Mutating a minibinder against a flagellar protein

The target is the flagellar basal-body/hook protein C-terminal domain-containing protein from Emcibacteraceae.

Target sequence: MNNAINTSLSGLLASTSKLNVAASNIVNSRNTSTPKGTFAANPSAAALVNKAYTPLKHEQSSNKYGGVMSYNIPVNPASLTAYAPDDPVANEDGYVAIPNVNEFVEVGEMIKATNAYKANAQVLSTLAEIEEDFLDQFKD

Starting binder sequence: MSLKEILKLTKANAKRLAKRMQEVIETYKKWKEESKKSPKVEYNEKQEEAYQKLVKAREEMKKTYLKI

A model of the two together, with the target as the first chain:
Amino acid sequence: MNNAINTSLSGLLASTSKLNVAASNIVNSRNTSTPKGTFAANPSAAALVNKAYTPLKHEQSSNKYGGVMSYNIPVNPASLTAYAPDDPVANEDGYVAIPNVNEFVEVGEMIKATNAYKANAQVLSTLAEIEEDFLDQFKD
Amino acid sequence: MSLKEILKLTKANAKRLAKRMQEVIETYKKWKEESKKSPKVEYNEKQEEAYQKLVKAREEMKKTYLKI
Repeated sequence: MNNAINTSLSGLLASTSKLNVAASNIVNSRNTSTPKGTFAANPSAAALVNKAYTPLKHEQSSNKYGGVMSYNIPVNPASLTAYAPDDPVANEDGYVAIPNVNEFVEVGEMIKATNAYKANAQVLSTLAEIEEDFLDQFKD
Repeated sequence: MSLKEILKLTKANAKRLAKRMQEVIETYKKWKEESKKSPKVEYNEKQEEAYQKLVKAREEMKKTYLKI
């Protein structure tokens, strides 16, 4: 009984972390920056060089008690180069860095995380009901 | 705190957080709908409004998560 509860609790936490990572990647997916190792052609954009977004990848593994452990690792490469000479942060060659985010994948991850969260919450609700019914049968 | 009380709090918090998670997904979908429209100046304002709603929904989800 306690292992099933701990498994569901760890699944709730992992699902929350997964959604937070996917949502962060999506919100920042269109933040352009000056490519690393180059200089912005527009001097007023120079302060943005160190504000490039680094996407995260949510990873999960099973622990020895049947639950999950999760952690977030940086995506490599963190950004891709694109030609956008009219972008204020473009370098002298006309290139920008954009975050290495696949929005289609991230939307899928958000949907999966939400569904996993709901499933684990239902399991916890069911376990609470079963635990209460079991204890009531041993009263008296 | 008893196990029953812990599970009740977890169930209530799970419902609240699931609602916030769904709101992030819905605001993202609205932002993408507005992003598909022509990027004229008039439509840029609607796209920016939808983007700010997505940012707010994600921040509210994060606040809800941290309270749990």

No experiment stands behind the structures or binding outcomes here; all are computed predictions.

Mutant 1, Y51L/R58Q, changes the second helix of the starting binder, our initial template. The template has no reliable docked position, so its contacts are unknown. Predicted binding is unchanged. Shedding an aromatic ring and a positive charge leaves the placement uncertain, and neither mutation is kept.

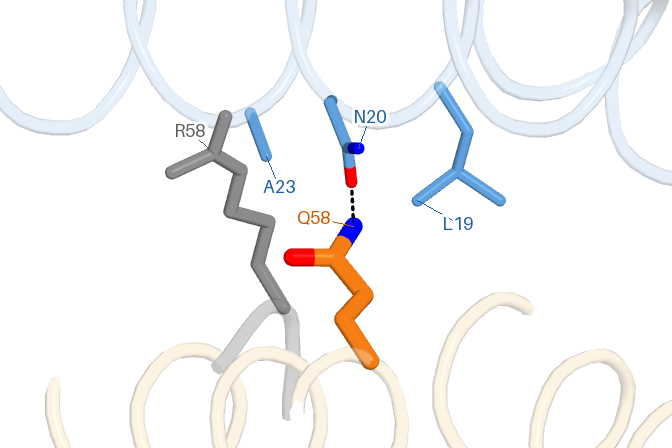
R58Q near target Leu19, Asn20 and Ala23, with the old side chain gray, the new one orange and target residues blue. Here and below, any dashes link polar atoms that lie close in one sampled model; the text counts only contacts that most of the models share.

Mutant 2 carries K11Y/A14R/A18I in the first helix and V55S in the second. It underperforms in silico. The bulkier replacements for the alanines yield no dependable pose, so contacts cannot explain the loss.

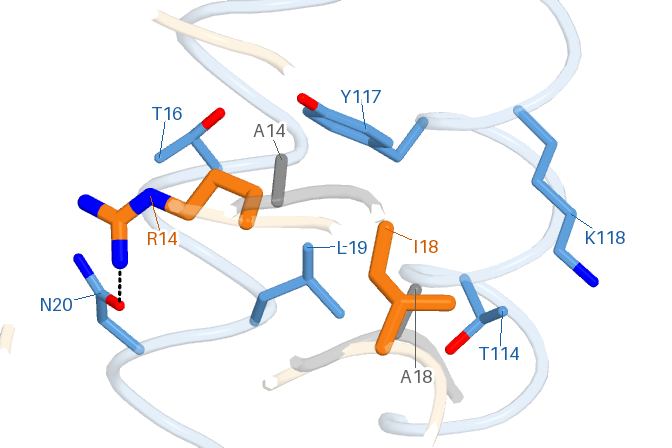
A14R and A18I with target Thr16, Leu19, Asn20, Thr114, Tyr117 and Lys118.

Mutant 3 combines L17F/A18V/I25T in the first helix with Y51W in the second. The set is predicted to impair binding. Larger aromatics fail to settle the docking, and no single mutation can be blamed.

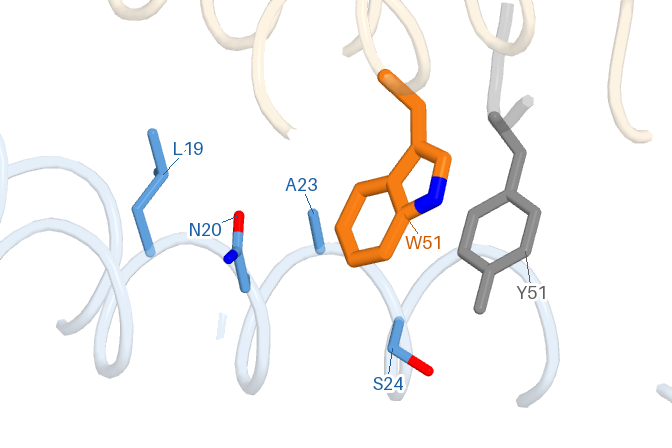
Y51W near target Leu19, Asn20, Ala23 and Ser24.

Mutant 4, K11G/V55A, shortens a side chain on each helix. It is predicted to diminish binding. Glycine may loosen the first helix, but there is no trustworthy interface to inspect.

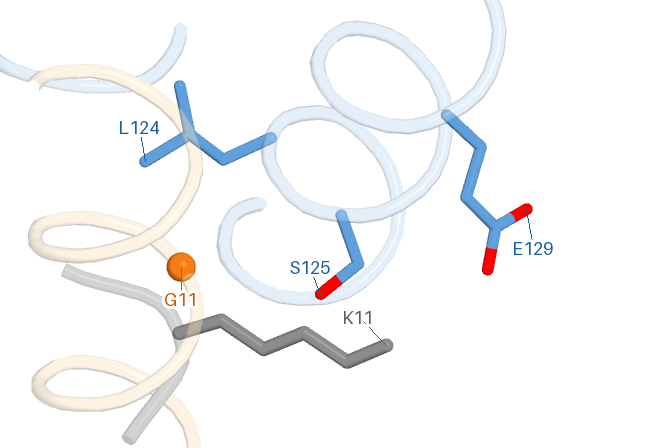
K11G near target Leu124, Ser125 and Glu129.

Mutant 5, L7M/I25K, puts a flexible side chain and a charge in place of branched hydrophobic residues of the first helix. It underperforms in silico. Its placement is unresolved and the cause unclear, so the starting binder remains the template.

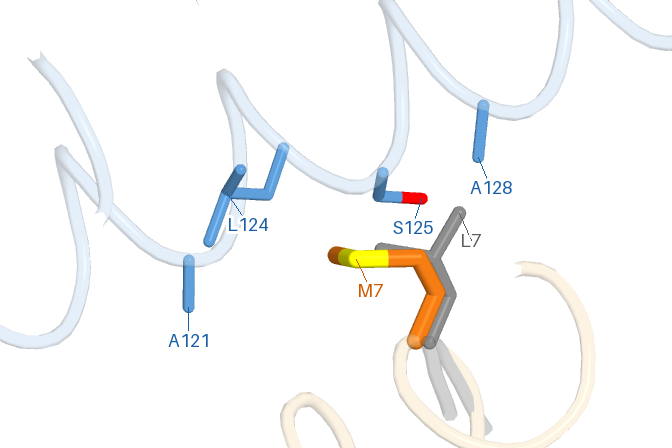
L7M with target Ala121, Leu124, Ser125 and Ala128.

Mutant 6 is W31R/S35D/E42I/Q47K, spanning the end of the first helix, the connecting loop and the second helix, where no contacts can yet be assigned. It is predicted to boost binding greatly and becomes the template. A defined pose appears. Binder Arg31 hydrogen-bonds to the target's Ile26 and Val27 backbone and to Ser29, and forms a salt bridge with target Glu103. It also lies against the like-charged target Arg30, which pairs with binder Asp35. Binder Ile42 and Lys47 make no lasting contact. This polar network plausibly fixes the binder in place, although the comparison isolates no mutation.

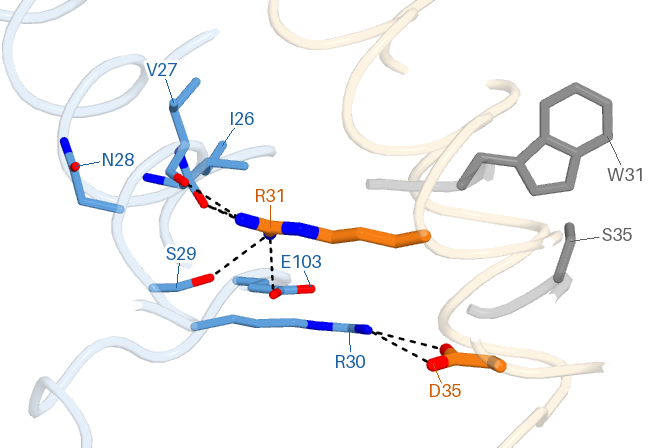
W31R and S35D with target Ile26, Val27, Asn28, Ser29, Arg30 and Glu103.

Mutant 7, A14F, enlarges a first-helix residue resting against target Tyr117. Predicted binding holds level, and the template stays. The ring reaches target Thr114 and Lys118 as well, so there seems to be room here but little reward for filling it.

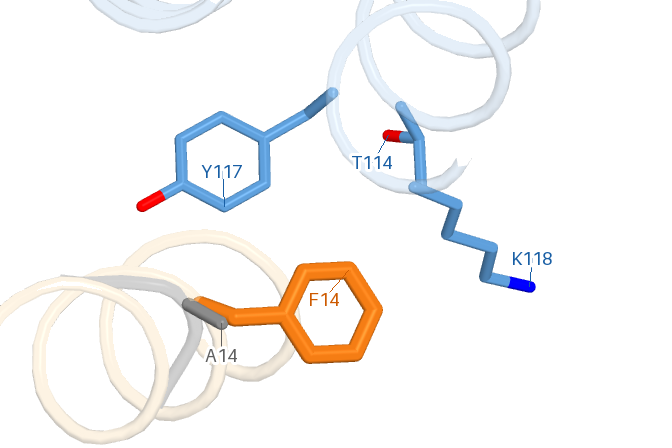
A14F with target Thr114, Tyr117 and Lys118.

Mutant 8 is T10S/K47R. Binder Thr10, in the first helix, touches target Leu12, Tyr117 and Ala121 and hydrogen-bonds to Tyr117 through its backbone; Lys47 is free. The mutant ties with the template in silico and is set aside. Serine retains only the hydrogen bond, and binder Lys4 loses a salt bridge to target Glu132. Arginine pairs with target Glu103 and meets Phe104, but approaches the positive Arg30. Gains and losses may cancel.

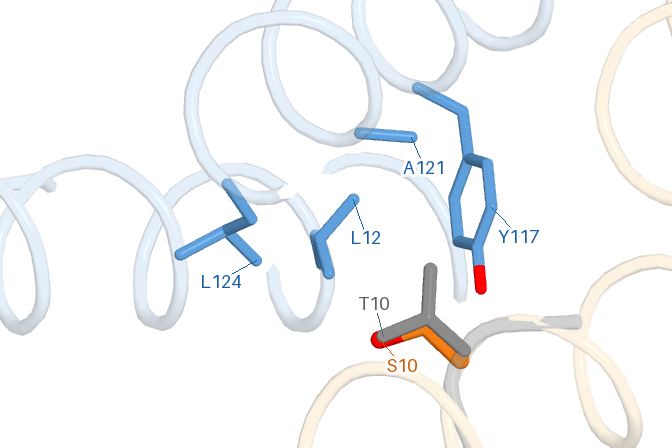
T10S with target Leu12, Tyr117, Ala121 and Leu124.

Mutant 9, T10V/A57K, changes the same threonine and a second-helix alanine with no stable target partner. There is no predicted change in binding, and neither mutation is kept. Valine, similar in shape, preserves the threonine's contacts, which suggests the hydroxyl is dispensable. Binder Lys57 finds no partner.

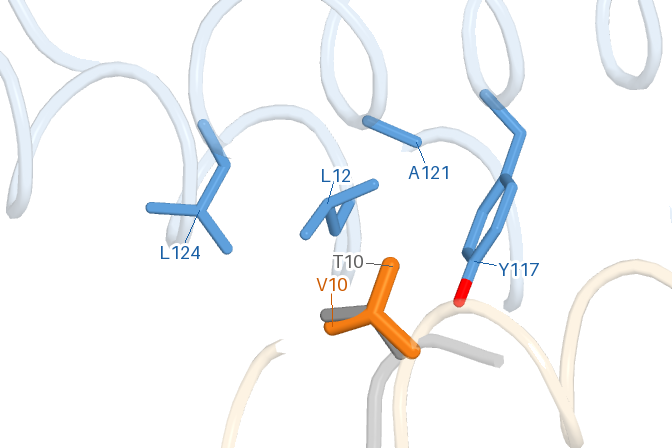
T10V with target Leu12, Tyr117, Ala121 and Leu124.

Mutant 10, E60Q/T64D, alters second-helix residues that do not consistently reach the target. It performs much like the template in silico and is dropped. The replacements are equally unengaged, probably why moving the negative charge matters little.

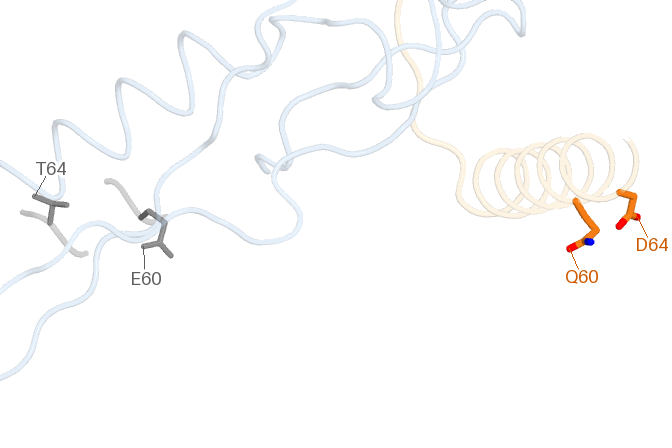
E60Q and T64D, with no target residue near enough to draw.

Mutant 11 is L7M/K53N. Binder Leu7 lies against target Leu124, Ser125 and Ala128, while Lys53, in the second helix, has no regular contact. The pair outperforms the template in silico and replaces it. Methionine keeps Leu124 and Ser125 but gives up Ala128. Binder Asn53 now touches target Ile111, and binder Ala57 settles against target Ile111 and Thr114. Closer seating of the second helix may explain the gain, though the credit cannot be divided.

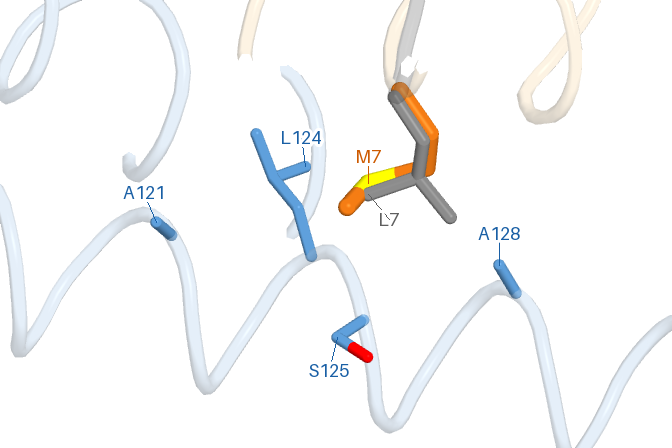
L7M with target Ala121, Leu124, Ser125 and Ala128.

Mutant 12, R31W, restores tryptophan where the binder's arginine bonds to target Ile26, Val27, Ser29 and Glu103. The reversion is predicted to impair binding and is rejected. Tryptophan merely leans on target Arg30. The pose shifts, and at the far end of the helix binder Leu3 loses target Ile5, Leu127 and Ala128. This single mutation supports arginine as an anchor, probably through its charge and ability to donate several hydrogen bonds.

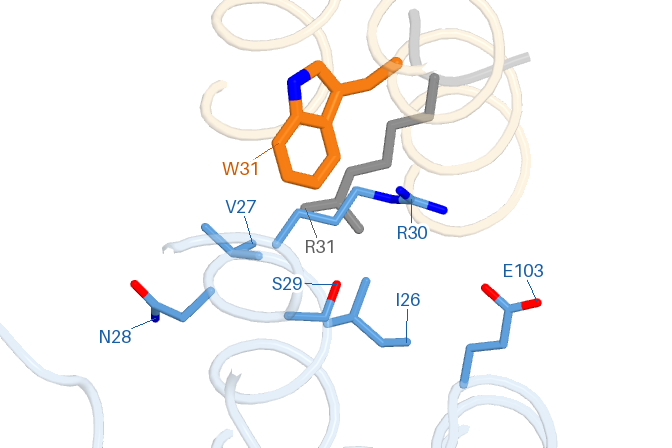
R31W with target Ile26, Val27, Asn28, Ser29, Arg30 and Glu103.

Mutant 13, K46T, shortens a lysine early in the second helix that lies against target Phe104. It underperforms in silico, leaving the template in place. Threonine makes no sustained contact, and the binder moves. Lysine's long hydrocarbon stem likely covers the aromatic ring in a way threonine cannot.

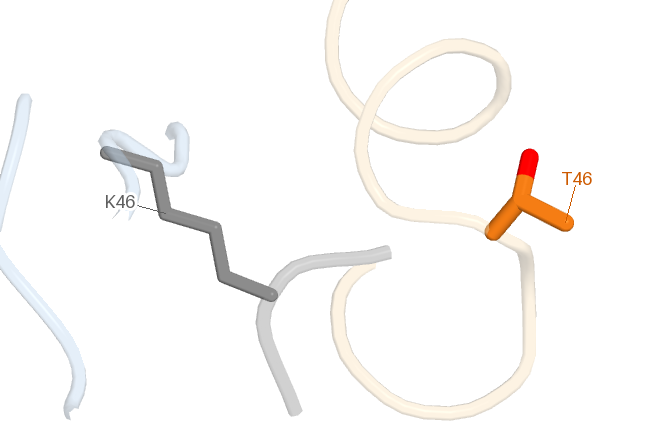
K46T, with no target residue near enough to draw.

Mutant 14, N13S/A14E, changes neighbors in the first helix. Both touch target Tyr117, and binder Asn13 hydrogen-bonds to it and to target Thr16. Binding is predicted to diminish sharply, and the pair is discarded. Serine keeps only the Tyr117 hydrogen bond, glutamate contacts target Tyr117 and Lys118 without a salt bridge, and the pose shifts. Since phenylalanine was tolerated at 14, bulk alone is an unlikely cause. A poorly compensated charge, the lost Thr16 bond, or both may be responsible.

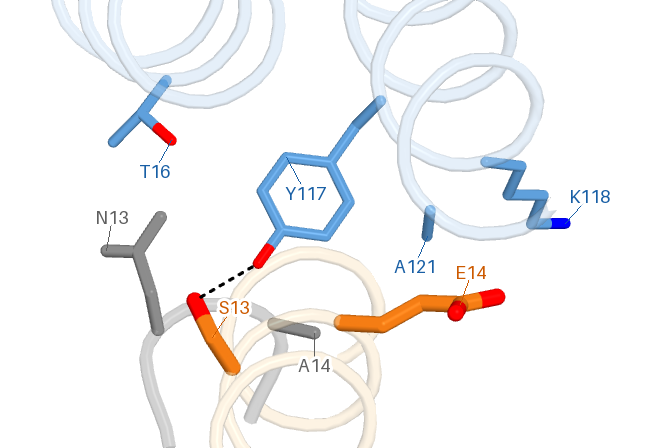
N13S and A14E with target Thr16, Tyr117, Lys118 and Ala121.

Mutant 15 is L17H/K46R/K47L/A57R. Binder Leu17, midway along the first helix, meets target Thr16, Leu19 and Tyr117. Both lysines now touch target Phe104, and binder Ala57 touches target Ile111 and Thr114. The mutant underperforms in silico and is not kept. In a shifted pose, histidine hydrogen-bonds to target Thr16, but binder Arg46 only grazes target Arg30 and Thr32, Leu47 turns to target Pro88, and Arg57 is disengaged. Lost nonpolar contact along the second helix may outweigh the new bond.

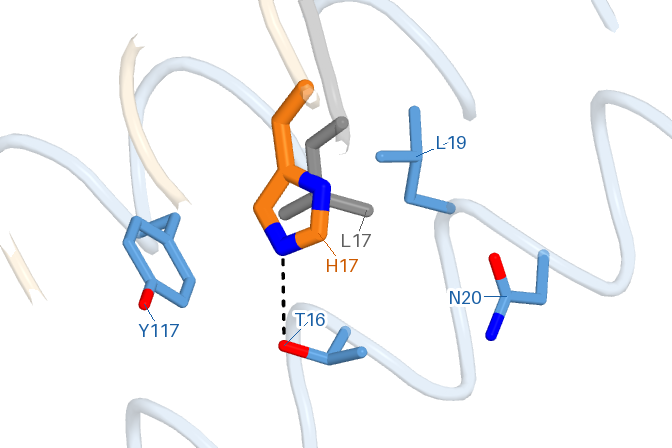
L17H with target Thr16, Leu19, Asn20 and Tyr117.

Mutant 16, L3F/A14I/R20T/V24Y, runs along the first helix. Binder Leu3 contacts target Ile5, Leu127, Ala128 and Glu131; Ala14 meets target Tyr117; Arg20 meets target Ala23; and Val24 sits against target Ala23, Ile26 and Met110. The combination is predicted to impair binding, so the template stands. Positions 3 and 14 keep their partners, and threonine moves to target Leu19. Tyrosine hydrogen-bonds to target Glu103 but abandons Ala23 and Met110, while binder Tyr28 loses target Ile26 and Val107. The ring at 24 may be too large, though its effect is not isolated.

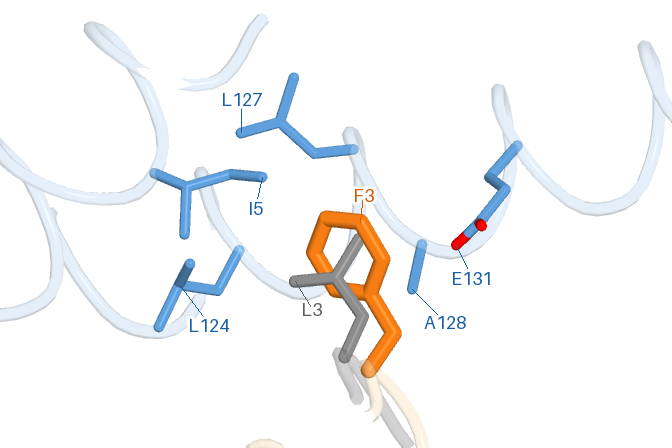
L3F with target Ile5, Leu124, Leu127, Ala128 and Glu131.

Mutant 17, E60L, replaces a second-helix glutamate that in the current template forms a salt bridge with target Lys118. It is predicted to improve binding and becomes the template. Leucine nestles against target Thr114 and Lys118. Covering their nonpolar portions is apparently worth more than an ion pair that must compete with water. Glutamine showed no benefit here, though in an earlier template and alongside T64D.

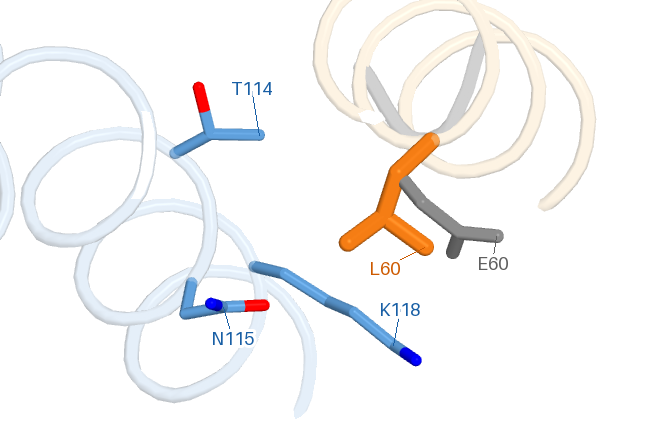
E60L with target Thr114, Asn115 and Lys118.

Mutant 18 is M7L/A57K. Binder Met7 touches target Leu124 and Ser125, and binder Ala57 touches target Ile111 and Thr114. The mutant underperforms badly in silico and is rejected. Leucine keeps methionine's partners, but the new lysine has none. The pose shifts, pulling binder Lys46 off target Phe104. A57K was tolerated in mutant 9, before this position met the target, so a long charged side chain may no longer fit. A contribution from M7L cannot be excluded.

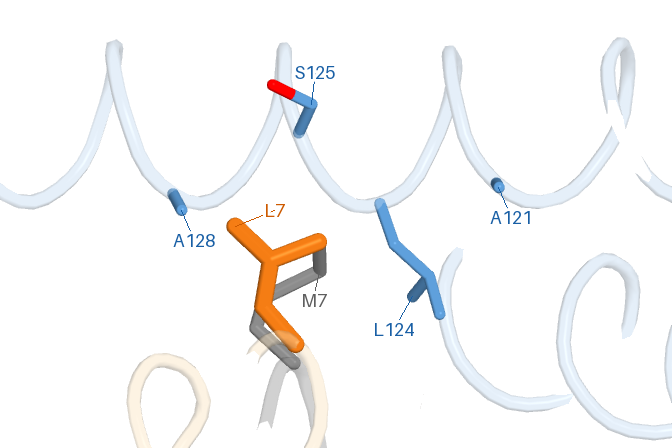
M7L with target Ala121, Leu124, Ser125 and Ala128.

Mutant 19 is L3I/R16V/R20K/K67T. Binder Leu3 holds its patch around target Ile5 and Leu127, Arg16 is free, and Arg20 touches target Leu19 and Ala23. Lys67, ending the second helix, just brushes target Gln122. Predicted binding is essentially unchanged, and the template stays. Isoleucine loses only target Glu131, lysine trades target Leu19 for Asn20, and the valine and threonine are unengaged. These changes seem conservative or peripheral enough to be absorbed.

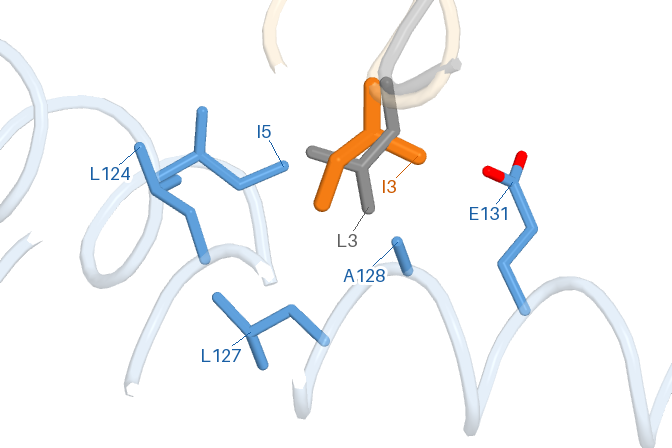
L3I with target Ile5, Leu124, Leu127, Ala128 and Glu131.

The best design overall is mutant 17, carrying L7M/W31R/S35D/E42I/Q47K/K53N/E60L. It far outperforms the starting binder in silico and has a confidently modelled interface.

Final binder sequence: MSLKEIMKLTKANAKRLAKRMQEVIETYKKRKEEDKKSPKVIYNEKKEEAYQNLVKARELMKKTYLKI

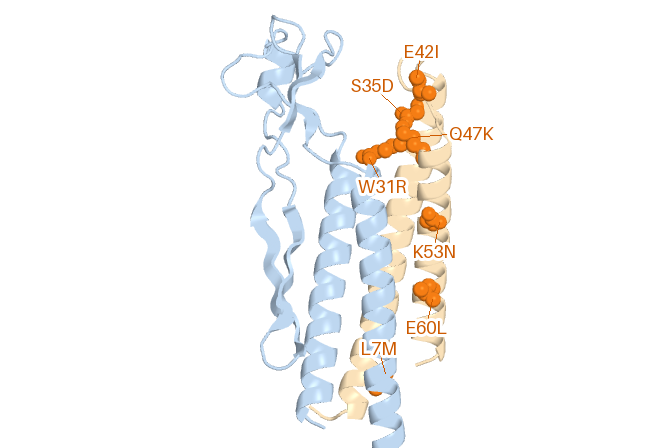
The final complex, with the target pale blue, the binder pale orange and side chains that differ from the start as orange spheres.

The predictions favor a binder that lays a largely nonpolar face along the target's helices and secures one end with polar bonds. That end prefers arginine at binder position 31, reaching the target's Ile26 and Val27 backbone, Ser29 and Glu103, with Asp35 facing target Arg30. Along the first helix, binder Leu3, Ile6 and Met7 cover target Ile5, Leu9, Leu124 and Leu127. Threonine or valine at 10, hydrogen-bonding Asn13 and an uncharged residue at 14 surround target Tyr117. Binder Leu17, Met21, Val24 and Tyr28 continue the hydrophobic strip over target Leu19, Ile26, Val107 and Met110.

On the second helix, the predictions favor lysine's long stem at 46 against target Phe104, a small residue at 57 against target Ile111 and Thr114, and leucine at 60 against target Thr114 and Lys118. They disfavor tryptophan at 31 and threonine at 46. With less certainty, because these came with other mutations, they also disfavor serine at 13, glutamate at 14, tyrosine at 24, and long positive side chains at 57 once that position sits against the target.